# Engineering an antibody against an archaeal SRP19

The target was the signal recognition particle 19 kDa protein (SRP19) of a Candidatus Bathyarchaeota archaeon. SRP19 binds the RNA of the particle that directs nascent proteins to membranes.

Target sequence: MRRRDEIVLWPAYFDLTKTRSQGRRVPKKLAKANPSVDDIAKALQSLNVPHRIVPDAAYPRIPYERKGMILVKKVMPKNKFIKEVAAKIESSRSISGARKT

The site ran from helical Gln45, Ser46 and Leu47 through the Asn48–His51 loop to strand residues Arg52 and Ile53. Arg3, Asp5, Glu6, Lys73, Val75 and Lys88 lay around it.

Starting antibody Fv: VH: QVQLVQSGAEVKKPGASVKVSCKASGYTSTNLQIHWVRQAPGQGLEWMGWINLDSGDTNFAQIFQGRVTLTRDTSISTAYMDLNRLKSDDTAVYYCARDHRKPGISYSVRLDVWGAGTTVTVSS VL: DIQMTQSPSSLSASVGDRVTITCQASQDIDIWLNWYQQQPGKAPKLLIYDASNLHTGVPSRFSGSGSGTDFTFTISSLQPEDIGTYYCQQVLKGPTFGGGTKLEIK

Structure prediction before any mutation:
């Protein structure tokens, strides 16, 4: 299913409720509580980034939670891309008036 | 019924600016992107940039960086394209087109609704 | 920037012919390529998205295939209303169009 030059985005990368050892890859101020693949997909759409959703995929570090994953063709370093996606998820959340640090 | 309605034809002199409007009628989606594509007489399609009508985020083709400004008015679901320092080779039909998708298994930009185009003529 | 090379630049064919148009990307774009038709005097119209998916309402005689760098658009049996110019568009990064293929009926 995954092409050689694709990267995977897991919801845990952006999850405020996860520790870094559990898979969070962004600072807590850029994280959202219990993010979904739909949250990531909306951010990618607003960034004009083509992607595929694999529903019900299990993150290896938390195999009991089948929250899916997103496949994106790599066009920049993964860590930089993850932060850009996280920032877009965060800006969408700030419209509701809820703020997290 | 979803339509993109563009402003009328413009005639400009070199060095001037032009502002073209694109009104999205039929819905006020929060996920609407408007792309701008131009076509010089007898030539192919040239992508200029996009604006997200909800966030105001923009992206531009490198060749237009610094000359094009994309704005919107969310209260009337309208996108605007301003092109300044016009030259004769900016004579073209300027189209707006939308990308509007419900989330699904996959996503990519798909320009599925187009305006009728706005002819901009730049003559000396 | 991703360059799209479209071939041929023009094509003349008879009603009922099988028509094939190609696009080549300057780098791997996966399946992220669309095809548009522009009839004379009209705005472009989306035909195929993501290399091979027919847009709603598009006749089944139109098809697309390919991935990576090489893509093919086919009309299985040319009809008179298919006259116009066909464009590919990569949508991986900063979308760019191919140069177009003008299709005429003999």
């Amino acid at each position: 299913m995954r092409r050689r030059d694709e990267i995977v985005l897991w919801p845990a990368y952006f999850d405020l409720t996860k520790t870094r050892s559990q898979g969070r890859r962004v600072p807590k101020k850029l994280a959202k509580a219990n993010p979904s693949v739909d949250d990531i997909a909306k951010a990618l759409q607003s960034l004009n980034v083509p992607h595929r959703i694999v529903p019900d995929a299990a993150y290896p570090r938390i195999p009991y939670e089948r929250k899916g994953m997103i496949l994106v063709k790599k066009v920049m370093p993964k860590n930089k891309f993850i932060k850009e996606v996280a920032a877009k998820i965060e800006s969408s959340r700030s419209i509701s008036g809820a703020r997290k640090t | 019924q979803v339509q993109l309605v563009q402003s009328g034809a413009e005639v400009k002199k070199p060095g001037a600016s032009v502002k073209v409007s694109c009104k999205a009628s039929g819905y006020t989606s929060t996920n609407l992107q408007i792309h701008w594509v131009r076509q010089a007489p007898g030539q192919g399609l040239e992508w200029m940039g996009w604006i997200n009508l909800d966030s105001g985020d923009t992206n531009f083709a490198q060749i237009f960086q610094g000359r094009v400004t994309l704005t919107r008015d969310t209260s009337i679901s309208t996108a605007y394209m301003d092109l300044n320092r016009l030259k004769s080779d900016d004579t073209a039909v300027y189209y707006c087109a939308r990308d509007h998708r419900k989330p699904g298994i996959s996503y990519s930009v798909r320009l599925d609704v187009w305006g009728a185009g706005t002819t901009v003529t730049v003559s000396s | 920037d991703i360059q799209m090379t479209q071939s041929p630049s023009s094509l003349s064919a008879s009603v009922g012919d099988r028509v094939t148009i190609t696009c080549q990307a300057s780098q791997d774009i996966d399946i992220w390529l669309n095809w548009y038709q522009q009839q004379p005097g009209k705005a472009p119209k989306l035909l195929i998205y993501d290399a091979s998916n027919l847009h709603t309402g598009v006749p089944s005689r139109f098809s697309g295939s390919g991935s990576g760098t090489d893509f093919t658009f086919t009309i299985s049996s040319l009809q008179p209303e298919d006259i116009g110019t066909y464009y590919c568009q990569q949508v991986l990064k900063g979308p760019t169009f191919g140069g177009g293929t003008k299709l005429e009926i003999k």

All structures and binding effects here were computed, not measured, and may be mistaken. Each chain is numbered sequentially. Antibody residues are labelled heavy or light, and all others belong to the target. Each variant was compared with the parent, the best design up to that point.

## Light I29R and L92F

Light Ile29 grazed target Lys73, while light Leu92 packed against Lys73 and Val75. Changing both gave a predicted loss. Light Phe92 additionally reached Pro50, but light Arg29 found no steady partner. The antibody shifted, making new contacts while losing salt bridges to Arg3 and Lys88 and a backbone hydrogen bond to Ile53, perhaps a poor exchange.

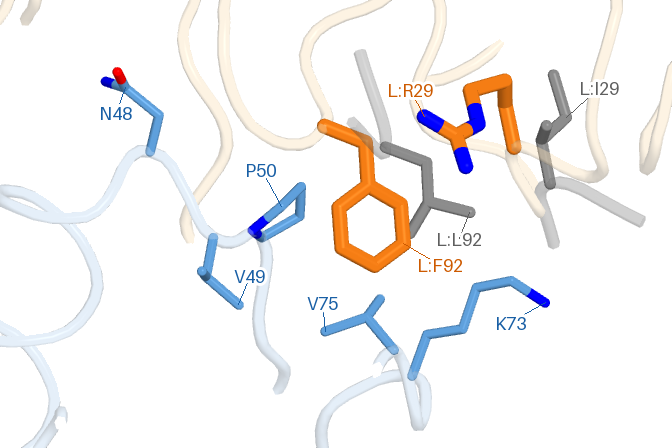
Light L92F and I29R near Pro50, Lys73 and Val75, with old side chains gray, new ones orange and target residues blue. Each close-up shows one of several predicted models, with close polar atoms joined by dashes; a bond that most other predictions lack is treated as absent in the text.

## Heavy N52I and D57Y, light W32F

Heavy Asn52 had no steady contact, heavy Asp57 paired with target Lys88, and light Trp32 lay against Pro50 and Arg52. The variant was predicted to be strongly deleterious, and no reliable complex emerged. Removing a salt bridge and shrinking an aromatic surface could each have contributed.

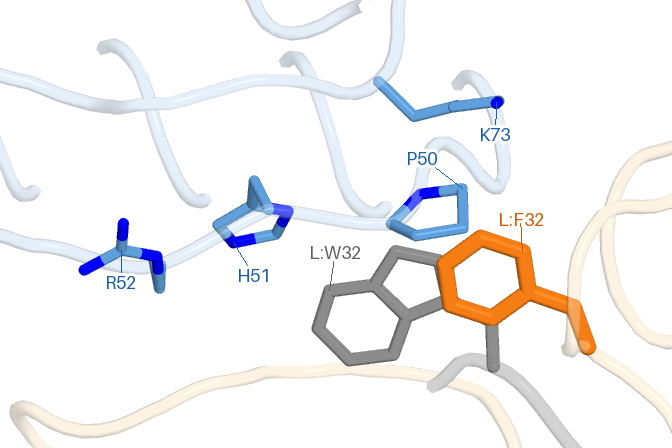
Light W32F beside target Pro50, His51, Arg52 and Lys73.

## Heavy I105A, light D30R and L92H

Heavy Ile105 bonded backbone to backbone with target Ile53. Light Asp30 formed salt bridges with Arg3 and Arg52, and light Leu92 covered Lys73 and Val75. A large predicted loss followed, with no dependable binding orientation. Placing arginine between two target arginines was a plausible cause, though it was not tested alone.

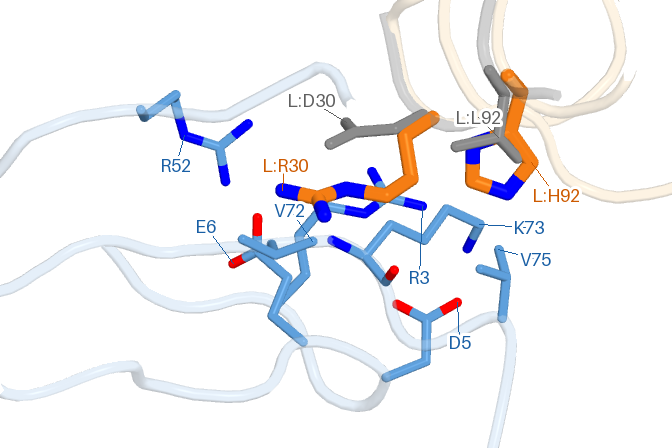
Light D30R and L92H overlaid on the parent's pose, near target Arg3, Arg52, Lys73 and Val75.

## Heavy N31D

Heavy Asn31, in CDR-H1, only brushed target Gln45. Its replacement was predicted to be beneficial, and this variant became the parent. Heavy Asp31 made no steady contact, so the contacts offered no explanation. A negative charge may have suited this basic target at longer range.

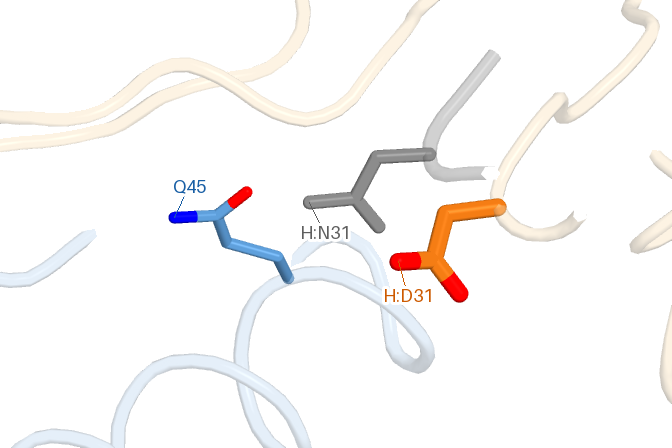
Heavy N31D near target Gln45.

## Heavy I105N, Y107W and V109P

In CDR-H3, heavy Ile105 and Tyr107 formed backbone hydrogen bonds with target Ile53 and His51, respectively. Heavy Tyr107 also packed on Gln45 and His51, and heavy Val109 on Asn48. The three changes produced a predicted gain and were carried forward.

Both backbone bonds survived. Heavy Asn105 added contact with Pro55, heavy Trp107 with Asn48 and Val49, and heavy Pro109 with Pro50. Broader packing and a loop stiffened by proline may have helped, but individual contributions were not separable.

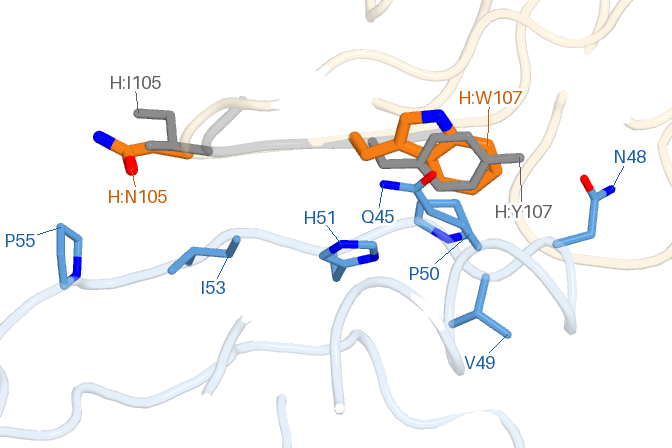
Heavy Y107W and I105N along target Gln45, Asn48–His51, Ile53 and Pro55.

## Heavy R101I

Heavy Arg101 rested against target Gln45 and Lys42, close to the lysine's like charge. Isoleucine was predicted to be neutral, and the parent was kept. It made no steady contact, so relief of repulsion may have offset the lost packing.

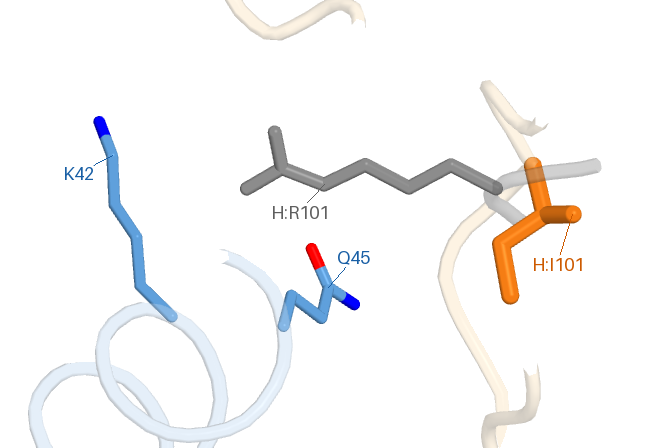
Heavy R101I near target Lys42 and Gln45.

## Heavy H100F

Heavy His100 had no lasting contact with the target. Phenylalanine left predicted binding about the same and was not adopted. It also found no partner, and the accompanying loss of packing between heavy Asn105 and Pro55 apparently mattered little.

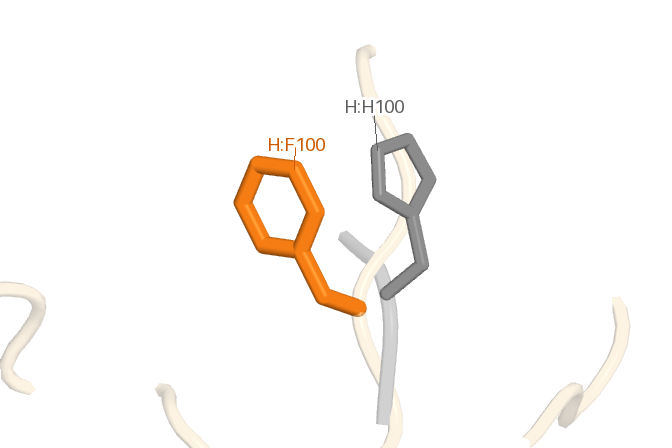
Heavy H100F, with no target residue close enough to be drawn.

## Heavy Q33Y and P109I, light L92F

Heavy Gln33 hydrogen-bonded to the backbone of target Gln45 and Ser46. Heavy Pro109 packed on Asn48 and Pro50, and light Leu92 on Lys73 and Val75. Together, the changes brought a large predicted loss.

Light Phe92 kept its partners, but heavy Tyr33 merely packed where glutamine had bonded. Heavy Ile109 lost Pro50, which heavy Trp107 picked up, and the Lys88 salt bridge disappeared. The lost polar contacts probably contributed.

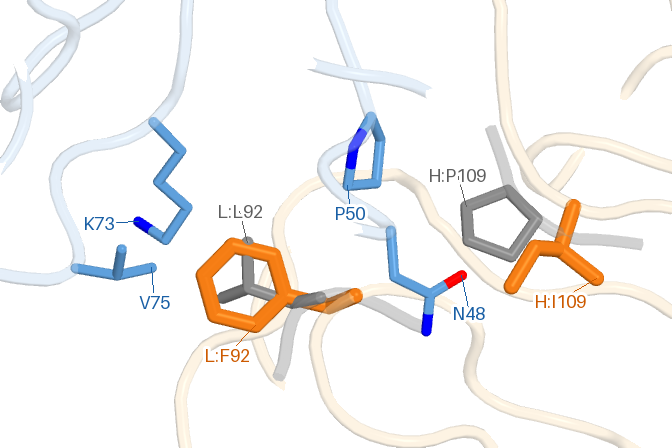
Light L92F and heavy P109I near target Asn48, Pro50, Lys73 and Val75.

## Heavy D57E and D99G

Heavy Asp57 paired with target Lys88, and heavy Asp99 lightly touched Asn48. This variant was predicted to be deleterious. Heavy Glu57 retained the salt bridge, while heavy Gly99 had no steady contact. Glycine may have loosened the base of CDR-H3, or the longer acid may have fitted less well.

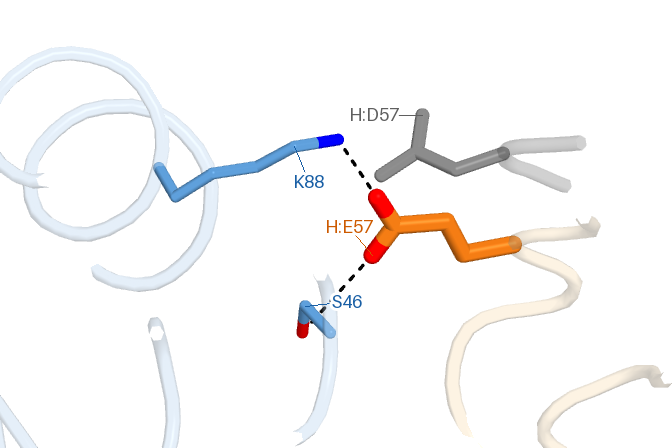
Heavy D57E near target Ser46 and Lys88.

## Heavy Q33Y

Here the change at heavy Gln33, which bonded to the backbone of target Gln45 and Ser46, was made alone. The result was a predicted loss. Tyrosine kept both bonds this time and packed on Ser46, so the contacts did not explain the outcome. Its rigid ring may have suited the helix end less well than a slender amide.

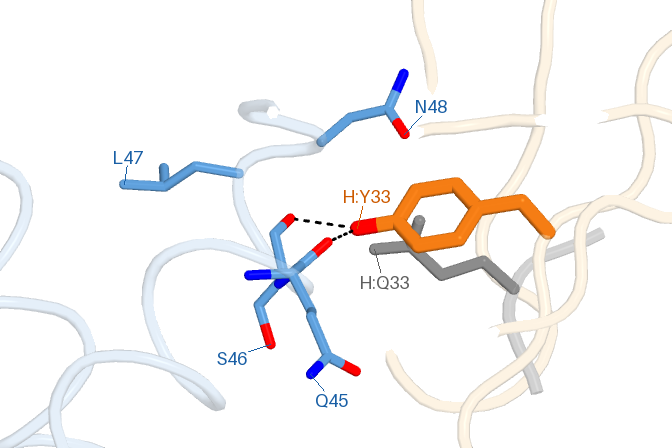
Heavy Q33Y beside target Gln45, Ser46, Leu47 and Asn48.

## Heavy H100F and R101I, light K93Q

Heavy His100 lacked a steady partner, heavy Arg101 lay against target Lys42 and Gln45, and light Lys93 skimmed Val75. The combination was predicted to be neutral and was set aside. Heavy Phe100 still made no steady contact. Heavy Ile101 packed on Gln45 and light Gln93 on Val75, evidently without net benefit.

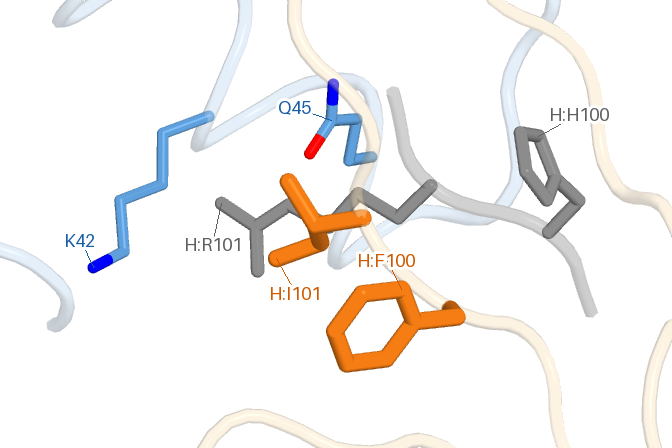
Heavy R101I and H100F with target Lys42 and Gln45.

## Heavy R101Q, W107Y and P109Y

Heavy Arg101 contacted target Lys42 and Gln45. Heavy Trp107 spanned Gln45, Asn48, Val49 and His51, and heavy Pro109 met Asn48 and Pro50. The predicted loss was large, and the complex could not be modelled confidently. Earlier designs had tolerated tyrosine at heavy 107 and isoleucine at heavy 101, so suspicion fell on the bulky tyrosine replacing proline.

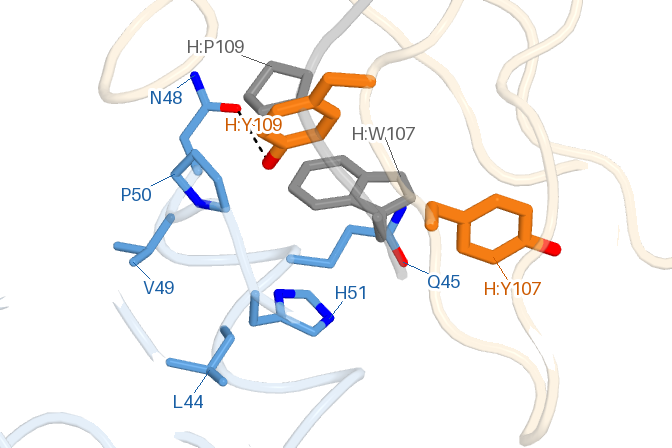
Heavy W107Y and P109Y near target Gln45 and the Asn48–His51 loop.

## Heavy S106P and W107Y, light K93Q

Heavy Ser106 packed on target Arg52, heavy Trp107 lay across the Gln45–His51 stretch, and light Lys93 was at the edge of Val75. These changes were predicted to be beneficial and defined the next parent.

Heavy Pro106 touched His51 and Arg52 only lightly. Heavy Tyr107 kept Gln45 and His51, including the backbone bond, and light Gln93 packed on Val75. Heavy Asn105 left Pro55 and bonded to the Ile53 backbone through its side chain instead of its main chain. The backbone of heavy Arg101 gained a bond to Gln45, while heavy Gln33 lost one. Proline may have steadied a favorable loop shape, although no change was isolated.

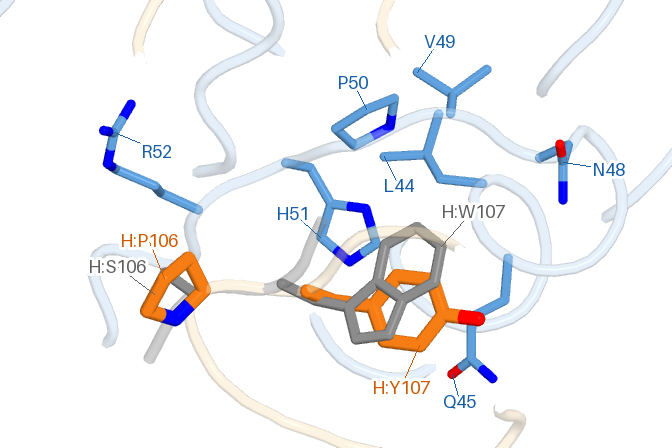
Heavy W107Y and S106P near target Gln45, Pro50, His51 and Arg52.

## Heavy D99N and R101F

In this parent, heavy Asp99 hydrogen-bonded to target Asn48, and heavy Arg101 both packed on and bonded to Gln45. Replacing the two gave a predicted gain, and both changes were retained.

Heavy Asn99 made only glancing contacts, and heavy Phe101 kept the bond from its own backbone to Gln45. Heavy Ser108 left Pro50, but new hydrogen bonds joined heavy His35 to Asn48 and heavy Asn52 to the Ser46 backbone. The benefit may therefore have come indirectly, from better seating of neighboring residues.

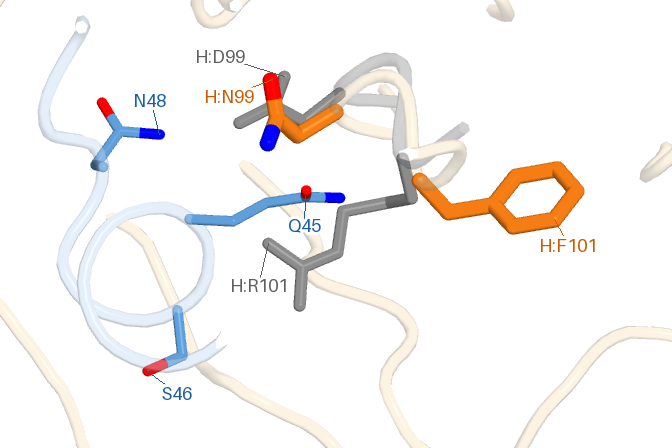
Heavy R101F and D99N near target Gln45, Ser46 and Asn48.

## Heavy W50F, N99Q and P106L

Heavy Trp50 covered target Leu47 and Asn48. Heavy Asn99 lay loosely by Gln45 and Asn48, and heavy Pro106 by His51 and Arg52. The variant was predicted to be deleterious.

Heavy Phe50 no longer reached Leu47, heavy Gln99 only grazed Asn48, and heavy Leu106 packed on Arg52. Heavy Asn105 returned to its earlier contacts, and the bonds from heavy His35 to Asn48 and heavy Phe101 to Gln45 vanished. The added packing apparently failed to compensate.

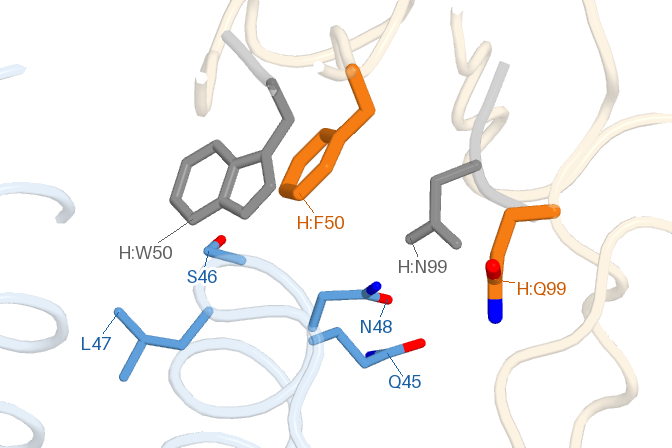
Heavy W50F and N99Q beside target Gln45, Ser46, Leu47 and Asn48.

## Light I31D and W32Y

Light Ile31 just reached target Arg52, while light Trp32 packed across Pro50, His51 and Arg52. Changing both caused a large predicted loss and left no trustworthy complex. Both variants that shrank this tryptophan fared very poorly, suggesting that its broad ring mattered, although each carried other changes.

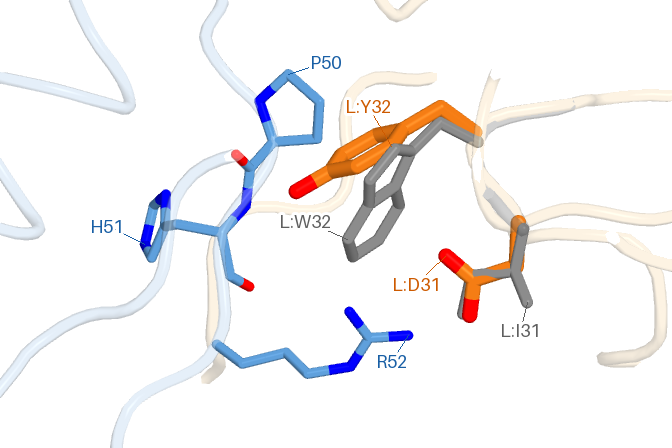
Light W32Y and I31D overlaid on the parent's pose, beside target Pro50, His51 and Arg52.

## The final design

The best design was the variant that introduced heavy D99N and R101F. It also carried heavy N31D, I105N, S106P and V109P and light K93Q, with heavy 107 restored to tyrosine. Its interface was modelled confidently, with a large predicted gain over the start.

Final sequence: VH: QVQLVQSGAEVKKPGASVKVSCKASGYTSTDLQIHWVRQAPGQGLEWMGWINLDSGDTNFAQIFQGRVTLTRDTSISTAYMDLNRLKSDDTAVYYCARNHFKPGNPYSPRLDVWGAGTTVTVSS VL: DIQMTQSPSSLSASVGDRVTITCQASQDIDIWLNWYQQQPGKAPKLLIYDASNLHTGVPSRFSGSGSGTDFTFTISSLQPEDIGTYYCQQVLQGPTFGGGTKLEIK

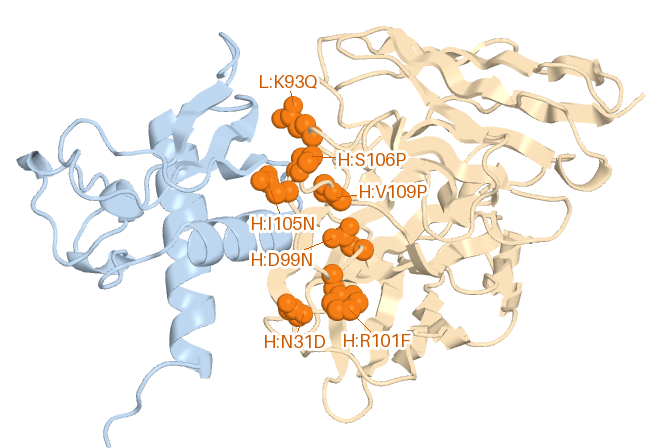
The final complex, with the target pale blue, the antibody pale orange and side chains that differ from the start as orange spheres.

## What the predictions favored

Around target Gln45–Asn48, the predictions favored compact hydrogen-bonding side chains at heavy Gln33, His35 and Asn52, with heavy Trp50 covering Leu47 and Asn48. Along the following loop and strand, they favored an aromatic residue at heavy 107 bonded through its backbone to His51, heavy Asn105 against Ile53, and prolines at heavy 106 and 109. Light Trp32 supplied a broad surface for Pro50–Arg52, and light Leu92 and Gln93 covered Val75.

Aspartates met the basic rim: heavy 57 paired with Lys88, light 28 with Lys73, and light 30 with Arg3 and Arg52. Heavy Asp31 was favored without a steady contact, while heavy 100 and 101 tolerated hydrophobic replacements.

The clearest change to avoid was tyrosine at heavy 33, which gave a predicted loss by itself. Combined changes also argued, less directly, against shrinking either tryptophan, placing arginine at light 29 or 30, enlarging heavy 109, putting glycine at heavy 99, or replacing light Leu92 with a ring.